# Fitting an antibody to the charged loops of a pentapeptide repeat protein

How can an antibody grip a surface where positive and negative side chains lie close together among small polar groups and the occasional hydrophobic one? A charge that attracts one neighbor may repel the next, and any polar group buried at the interface must give up its water. This is the problem posed by the loops of our target, a pentapeptide repeat-containing protein from cyanobacteria (Cyanophyceae).

Target sequence: MKIDVQELLRQYAAGTRNFHRANLIGVDLRGVDLRAADLSGANLIGANLSTANLTDANLSRADLSRADLKRAHLNQTNLREANLNGADLSRANLARANLSAANLSRANLNEANLTGAQMPDGKFYQIPE

Starting antibody Fv, with heavy-chain and light-chain variable domains: VH: EVQLQQSGAELVKPGASVKISCKASGYTFTDYFMNWVKQSRGKSLEWIGYINPYDGKTNYNQRFKGKATLTVDKSSSTAYIQLNSLTSEDSAVYYCARYADDPPGVMGYWGQGTSVTVSS VL: DIVMTQTTSSLSASLGDRVTISCRASQDVSILLNWYQQKPDGTVKLLLYYAKRLFSGVPSRFSGSGSGTDYSLTISNLEPEDIATYYCQQDYSEPGTFGGGTKLEIK

Computed backbone of the complex, before any changes:
């Protein structure tokens, strides 16, 4: 069932953090504060999350294919097994994010901060020489 | 204003190679992936692959591996496709297409196309 | 590869008409479906993405609908510049594949 974005944000402001498997296909969440939200397994295909604050959020197994995550705050975000196929993560802050087993096919990571991130192969990000 | 200007039509012999250029202007060349698309006469479009001009990494449709090679020249803001071992099946119009900023991952801006004719 | 089918290869309509162009995917593409216009001179433009979202600068007389495997493009109030071939493309699975096109002529 697709969730109304205004209702989701009202619930978040009221203290709700569990949005497990939420249907958020194509929604506009630009610049929203969803810190520490449980969005595990959520359907975020084509969602606009540019500049959103997802610090400490759980996005494990979420479908973020084609999501706009430009300049998103993804610090310490759990992205294990997330689908990020074709997502735009340019200039996102992914410091200490967990991307193990994530699908980064066609993802744009230009200028992203990957300091301390765990990469899809399970190894920690190494700054290129 | 985003502009993608492709090189002119090519008439080539079977077995030869051809290199087509796509000169970009009106944006930061390294910020967006560049795609290439083939259209044979009277037929639909086929996605060939893309290149990330920032780091030069490519991704190809398996049908075009070994046929097409994508490169970029950052200093001239130009993307290239080289087609090898040409046959009559390679006769087509070839387009470059940049991904849009909004939405990401969708080919929002297209070059004018370059016709390649392979004649025996 | 996902096969995209546009069973109608050509249409004729009058100025001011409403036309609908159909597109069927061989499997569920989860609204990751784009529509392109190709003018007779070869110029290609993106019209719609995510099945129904208008790309920047596209007139509101273009609209899209559908989900799963069945999608359509509707052009209302046809104008002379709408003479073109219209292609759907799924963008769910690599490689992104195109339908065979529907050529629109205005009589």
């Amino acid at each position: 069932m697709k969730i109304d974005v205004q209702e989701l944000l009202r619930q978040y402001a009221a203290g709700t953090r569990n949005f497990h498997r939420a249907n958020l296909i194509g929604v506009d969440l630009r610049g929203v504060d969803l810190r520490a939200a449980d969005l595990s397994g959520a359907n975020l295909i084509g969602a606009n999350l540019s500049t959103a604050n997802l610090t400490d959020a759980n996005l494990s197994r979420a479908d973020l294919s084609r999501a706009d995550l430009k300049r998103a705050h993804l610090n310490q975000t759990n992205l294990r097994e997330a689908n990020l196929n074709g997502a735009d993560l340019s200039r996102a802050n992914l410091a200490r994010a967990n991307l193990s087993a994530a699908n980064l096919s066609r993802a744009n990571l230009n200028e992203a901060n990957l300091t301390g991130a765990q990469m899809p192969d399970g190894k920690f990000y190494q700054i290129p020489e | 204003e985003v502009q993608l200007q492709q090189s002119g039509a090519e008439l080539v012999k079977p077995g030869a190679s051809v290199k087509i250029s796509c000169k970009a202007s009106g944006y930061t060349f390294t910020d967006y992936f560049m795609n290439w698309v083939k259209q044979s006469r009277g037929k639909s479009l086929e996605w060939i692959g893309y290149i990330n001009p920032y780091d030069g990494k490519t991704n190809y449709n398996q049908r075009f591996k070994g046929k097409a090679t994508l490169t970029v020249d950052k200093s001239s803001s130009t993307a290239y496709i080289q087609l090898n071992s040409l046959t009559s099946e390679d006769s087509a119009v070839y387009y470059c297409a940049r991904y849009a900023d909004d939405p990401p991952g969708v080919m929002g801006y297209w070059g004018q196309g370059t016709s390649v004719t392979v004649s025996s | 590869d996902i096969v995209m089918t546009q069973t109608t290869s050509s249409l004729s309509a009058s100025l001011g008409d409403r036309v609908t162009i159909s597109c069927r995917a061989s499997q569920d593409v989860s609204i990751l479906l784009n529509w392109y216009q190709q003018k007779p001179d070869g110029t290609v433009k993106l019209l719609l993405y995510y099945a129904k979202r208008l790309f920047s600068g596209v007139p509101s007389r273009f609209s899209g609908s559908g989900s799963g495997t069945d999608y359509s493009l509707t052009i209302s109030n046809l104008e002379p510049e709408d003479i073109a071939t219209y292609y759907c493309q799924q963008d769910y699975s690599e490689p992104g594949t195109f339908g065979g096109g529907t050529k629109l002529e205005i009589k």

Residues are numbered sequentially along each chain, without an antibody numbering scheme. Every structure and binding effect described here is a computational prediction, not a measurement. Each mutant is built on the current lead and compared with it, beginning with the starting design.

## Light-chain Glu94Lys

Does Glu94Lys tend to improve or spoil binding? It is predicted to spoil it badly.

Light-chain Glu94, in CDR-L3, only grazes the target's Arg106. With lysine there, the model cannot place the antibody with confidence. A positive charge beside that arginine plausibly causes repulsion. The starting design remains the current lead.

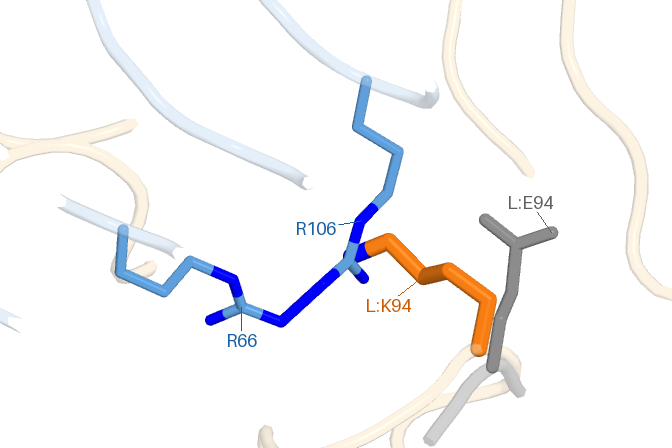
Light-chain Glu94Lys with target Arg66 and Arg106, showing the old side chain in gray, the new one in orange and target residues in blue. The close-ups each come from a single predicted structure, whose polar contacts are dashed; a bond that most other predictions lack is treated as absent in the text.

## Light-chain Leu32Arg and Asp91Ile

Do Leu32Arg and Asp91Ile make this a weaker binder? Yes, a much weaker one is predicted.

Light-chain Leu32, in CDR-L1, rests against target Ile45 and Arg66. Light-chain Asp91, in CDR-L3, forms salt bridges with Arg66 and Arg106, and also meets Arg66 through packing and a backbone hydrogen bond. The mutant has no reliable pose and is set aside. Adding a positive charge beside these arginines and removing their acidic partner could each be harmful.

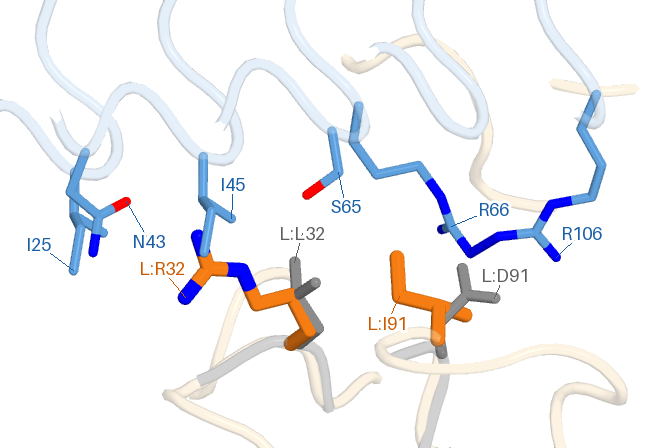
Light-chain Leu32Arg and Asp91Ile with target Ile45, Arg66 and Arg106.

## Heavy-chain Phe33Asn and light-chain Asp91Tyr

Does the mutant with Phe33Asn and Asp91Tyr bind less or more avidly than the current lead? Far less avidly, the model predicts.

Heavy-chain Phe33, in CDR-H1, lies against target Arg106 and Asn108. Asparagine offers less surface than that ring, and tyrosine cannot replace the charge of light-chain Asp91. Either loss might explain why no convincing complex emerges, and neither mutation is kept.

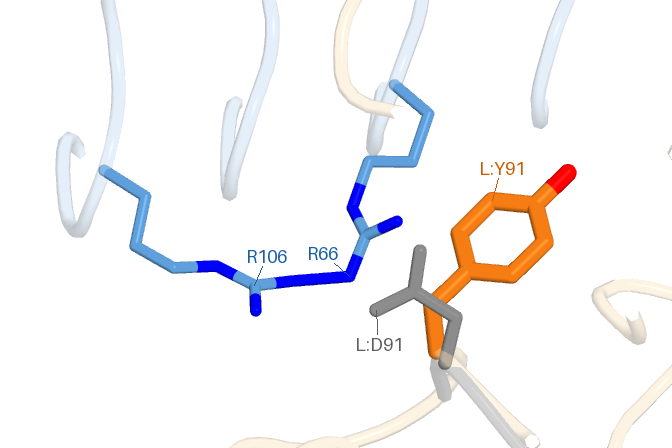
Light-chain Asp91Tyr with target Arg66 and Arg106.

## Heavy-chain Tyr50Gln

Does Tyr50Gln push affinity up or down? Up, and by a large predicted margin.

Heavy-chain Tyr50, in CDR-H2, presses on target Arg106 and hydrogen-bonds to its backbone, whereas glutamine merely brushes it. Meanwhile, light-chain Glu94 settles against Arg106, and light-chain Asp91 stops packing against Arg66. The neighbors may be rearranging around a slimmer side chain, but the contacts do not explain so large a gain. This mutant becomes the current lead.

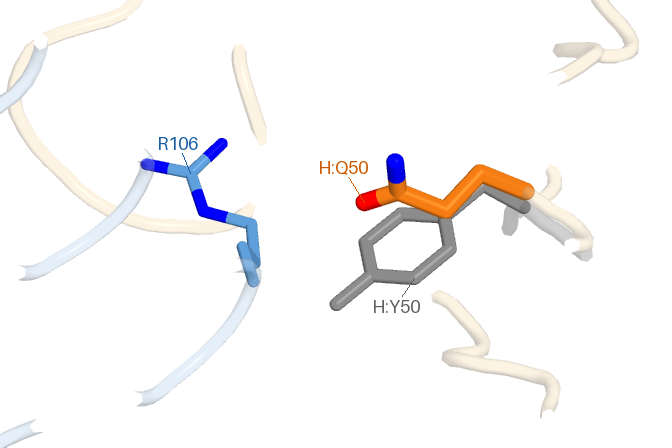
Heavy-chain Tyr50Gln with target Arg106.

## Light-chain Arg53Lys and Tyr92Arg

Tighter or looser binding after Arg53Lys and Tyr92Arg? Tighter, by prediction.

In CDR-L2, light-chain Lys53 preserves the arginine's hydrogen bond to the backbone of target Gly26. In CDR-L3, light-chain Tyr92 only skims the target, but Arg92 forms a salt bridge with Asp63 and a hydrogen bond with Ser65. Further hydrogen bonds appear from heavy-chain Tyr99 to target Arg66 and from light-chain Glu94 to target Ser105.

Arginine's reach and charge seem well suited to Asp63, although neither mutation is tested alone. Both enter the current lead.

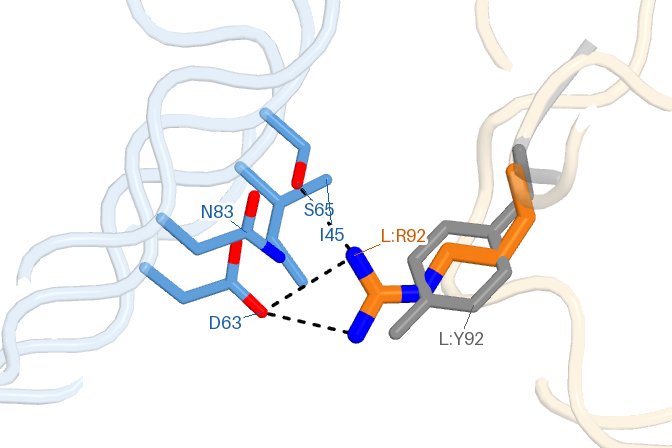
Light-chain Tyr92Arg with target Ile45, Asp63, Ser65 and Asn83.

## Heavy-chain Asp31Trp and Asn52Leu

Would you keep the mutant with Asp31Trp and Asn52Leu or drop it? Drop it; predicted binding suffers greatly.

In the current lead, heavy-chain Asp31 in CDR-H1 forms a salt bridge with target Arg91, despite sitting near the like-charged Glu111. Heavy-chain Asn52, in CDR-H2, hydrogen-bonds to target Asn110. The mutant's binding mode is uncertain, perhaps because the larger, hydrophobic replacements cannot reproduce those polar interactions.

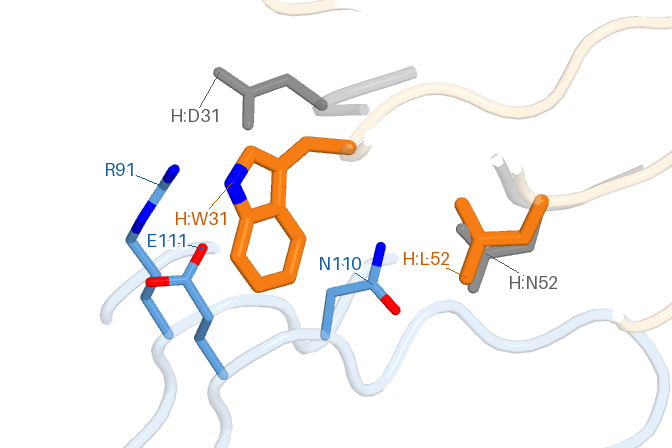
Heavy-chain Asp31Trp and Asn52Leu with target Arg91, Asn110 and Glu111.

## Light-chain Ile31Val and Arg92Gln

Do Ile31Val and Arg92Gln tend to improve or spoil binding? They are expected to spoil it severely.

Light-chain Ile31, in CDR-L1, leans on target Ile25, and valine is a carbon shorter. Glutamine at light-chain 92 can hydrogen-bond but cannot keep the salt bridge to target Asp63. No trustworthy pose results, so the current lead stands. Earlier designs dock without that bridge, which cautions against blaming its loss alone.

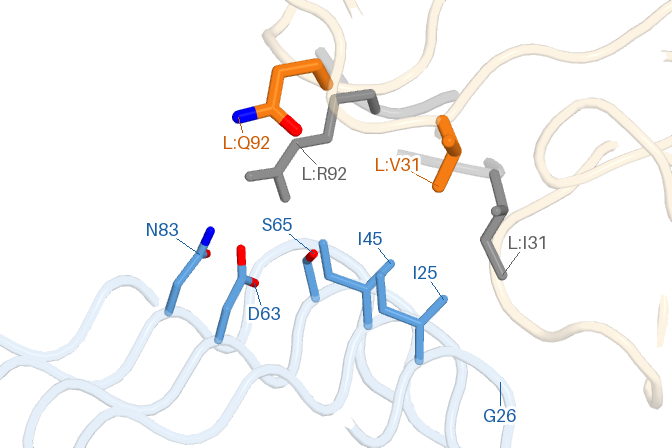
Light-chain Ile31Val and Arg92Gln with target Ile25, Asp63 and Ser65.

## Heavy-chain Tyr54Ser and Asp101Asn

Do Tyr54Ser and Asp101Asn make this a weaker binder? Not weaker, just about equivalent in the prediction.

Heavy-chain Tyr54, in CDR-H2, covers target Asn110 and Glu111, while serine scarcely reaches Asn110. In CDR-H3, heavy-chain Asn101 retains the aspartate's backbone hydrogen bond with target Lys70. Unless the effects cancel, neither the ring nor the charge seems essential. The current lead is unchanged.

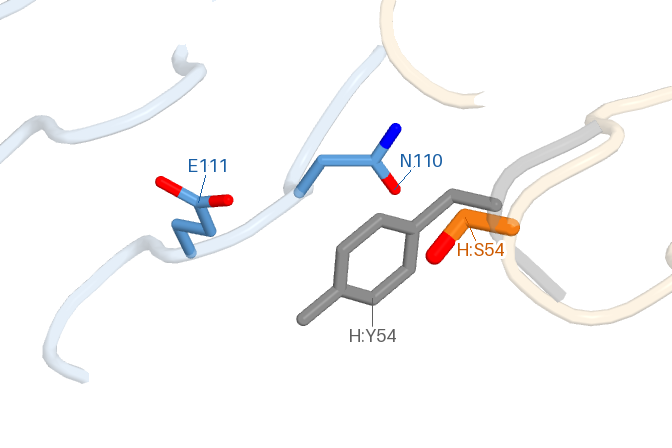
Heavy-chain Tyr54Ser with target Asn110 and Glu111.

## Light-chain Leu32Met

Does the Leu32Met mutant bind less or more avidly than the current lead? Less avidly, as modelled.

Like leucine, methionine packs against target Ile45 and Arg66. However, light-chain Ser30 loses its packing with Ile45, and light-chain Asp91 loses its salt bridge with Arg106. Heavy-chain Thr30 gains a backbone hydrogen bond with target Asn110, and heavy-chain Asp101 a salt bridge with Lys70, apparently without making up the difference. Leucine's compact, branched shape may seat the light chain better, and it stays.

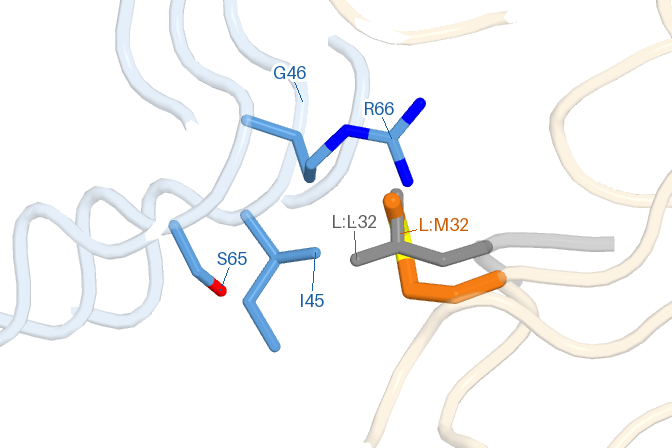
Light-chain Leu32Met with target Ile45, Gly46, Ser65 and Arg66.

## Light-chain Lys53Gln and Asp91Trp

Do Lys53Gln and Asp91Trp push affinity up or down? Sharply down, according to the model.

Glutamine could in principle keep light-chain Lys53's hydrogen bond to target Gly26. Tryptophan, though, puts a bulky neutral ring where light-chain Asp91 pairs with target Arg66 and Arg106. That is the likelier reason the antibody finds no dependable position, but both mutations are discarded.

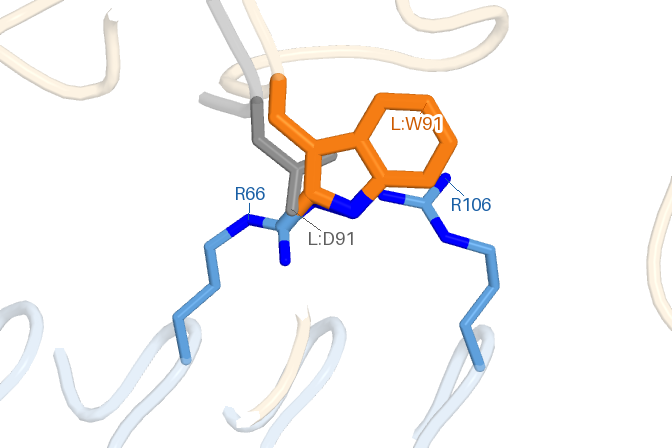
Light-chain Asp91Trp with target Arg66 and Arg106.

## Light-chain Ser30Asp and Asp91Pro

Tighter or looser binding after Ser30Asp and Asp91Pro? Much looser, the calculation suggests.

Light-chain Ser30, in CDR-L1, touches target Ile45, so aspartate brings charge to a hydrophobic spot. Proline at light-chain 91 removes the partner of target Arg66 and Arg106 and constrains the loop. The complex cannot be modelled confidently, and the current lead holds. Very different replacements for Asp91 share this outcome, pointing to its charge, although each comes with a second mutation.

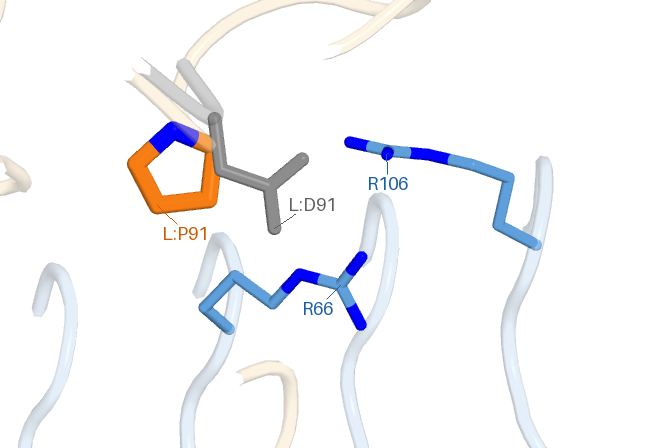
Light-chain Asp91Pro with target Arg66 and Arg106.

## Heavy-chain Tyr32Pro and light-chain Gly96Ser

Would you keep the mutant with Tyr32Pro and Gly96Ser or drop it? Keep it; predicted binding improves.

Neither heavy-chain 32 in CDR-H1 nor light-chain 96 in CDR-L3 touches the target consistently, before or after, so contacts do not explain the gain. Introducing proline and replacing glycine both restrict the backbone, which might steady the loops. The pair joins the current lead.

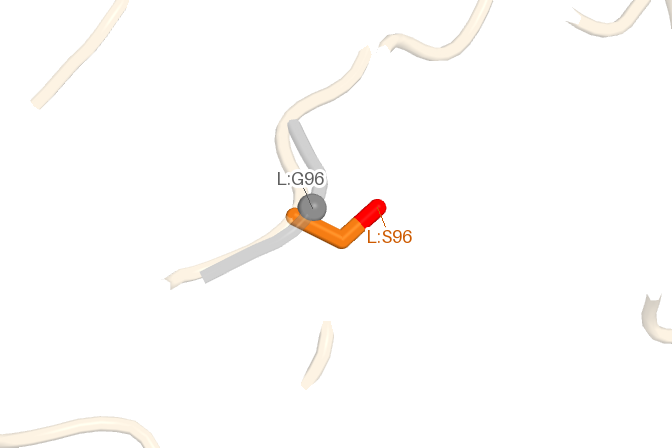
Light-chain Gly96Ser, with no target residue near enough to be drawn.

## Heavy-chain Gln50Tyr and light-chain Ser30Asp

Do Gln50Tyr and Ser30Asp tend to improve or spoil binding? In the model, they seem to do neither.

Heavy-chain Gln50 by now packs against target Arg106, as does the restored tyrosine. Light-chain Asp30 rests on target Ile45, which the serine only grazes in the current lead. Heavy-chain Asn59 loses its packing with Arg106, and light-chain Glu94 its hydrogen bond to target Ser105.

Glutamine's earlier advantage may therefore depend on its surroundings, or Asp30 may offset its loss. Neither mutation is carried forward.

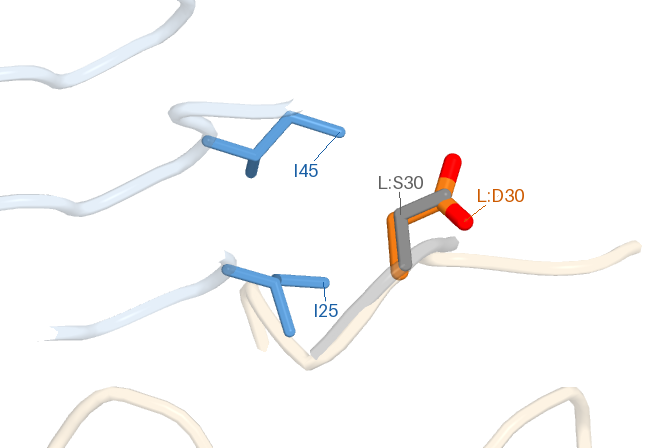
Light-chain Ser30Asp with target Ile25 and Ile45.

## Heavy-chain Pro104Arg and light-chain Glu94Asp

Do Pro104Arg and Glu94Asp make this a weaker binder? Yes, it is predicted to be weaker.

Heavy-chain Pro104, in CDR-H3, sits against target Asp68 and Asp88. Arginine gains a salt bridge with Asp88 but presses against the positive Lys70. Light-chain Asp94 keeps the glutamate's hydrogen bonds to target Asn85 and Ser105, and trades packing on Arg106 for a salt bridge.

Heavy-chain Trp47, Gln50 and Tyr99 also gain contacts with Arg106. However, heavy-chain Asp31 moves away from target Arg91 and Glu111, losing its salt bridge, and heavy-chain Asp101 loses its backbone hydrogen bond with Lys70. Repulsion or a shifted loop may outweigh the gains, and the mutant is dropped.

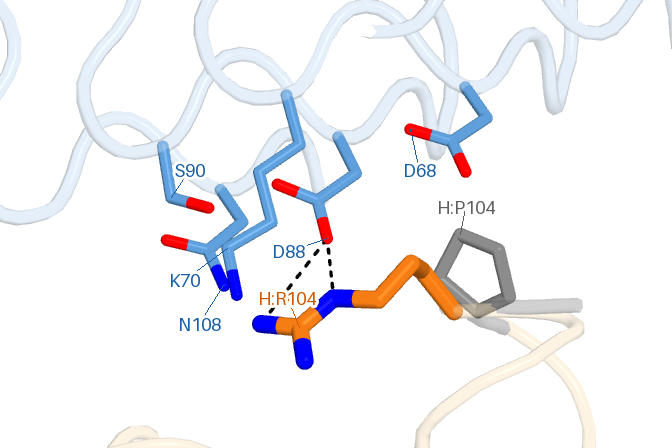
Heavy-chain Pro104Arg with target Asp68, Lys70 and Asp88.

## What the target wants from a binder

The best design carries heavy-chain Tyr32Pro and Tyr50Gln with light-chain Arg53Lys, Tyr92Arg and Gly96Ser. Its interface is modelled confidently, and it is predicted to bind far better than the starting design.

Final sequence: VH: EVQLQQSGAELVKPGASVKISCKASGYTFTDPFMNWVKQSRGKSLEWIGQINPYDGKTNYNQRFKGKATLTVDKSSSTAYIQLNSLTSEDSAVYYCARYADDPPGVMGYWGQGTSVTVSS VL: DIVMTQTTSSLSASLGDRVTISCRASQDVSILLNWYQQKPDGTVKLLLYYAKKLFSGVPSRFSGSGSGTDYSLTISNLEPEDIATYYCQQDRSEPSTFGGGTKLEIK

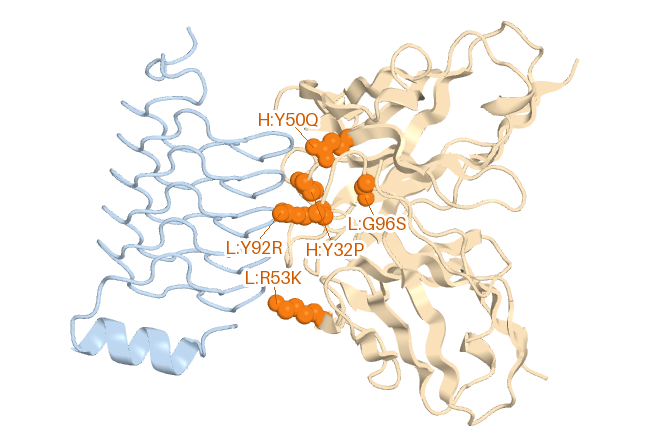
The final complex, with the target in pale blue, the binder in pale orange and side chains that differ from the start as orange spheres.

The predictions favor a CDR-L3 whose charges complement the target's: light-chain Asp91 against Arg66 and Arg106, Arg92 against Asp63 and Ser65, and Glu94 beside Asn85, Ser105 and Arg106. Nearby, they favor branched hydrophobic side chains at light-chain 31 and 32 over target Ile25 and Ile45, and a hydrogen-bond donor at light-chain 53 for the Gly26 backbone.

On the heavy chain, they favor retaining the acidic Asp31 for target Arg91, the aromatic Phe33 against Ala107 and Asn108, the polar Asn52 for Asn110, and the compact Pro104 over Asp68 and Asp88. Much of this rests on paired mutations. Glutamine is the preferred choice at heavy-chain 50, though tyrosine can be accommodated, and heavy-chain 54 and 101 appear tolerant.

The predictions argue against removing light-chain Asp91, placing positive charge beside target Arg66, Arg106 or Lys70, and exchanging polar contacts for hydrophobic bulk.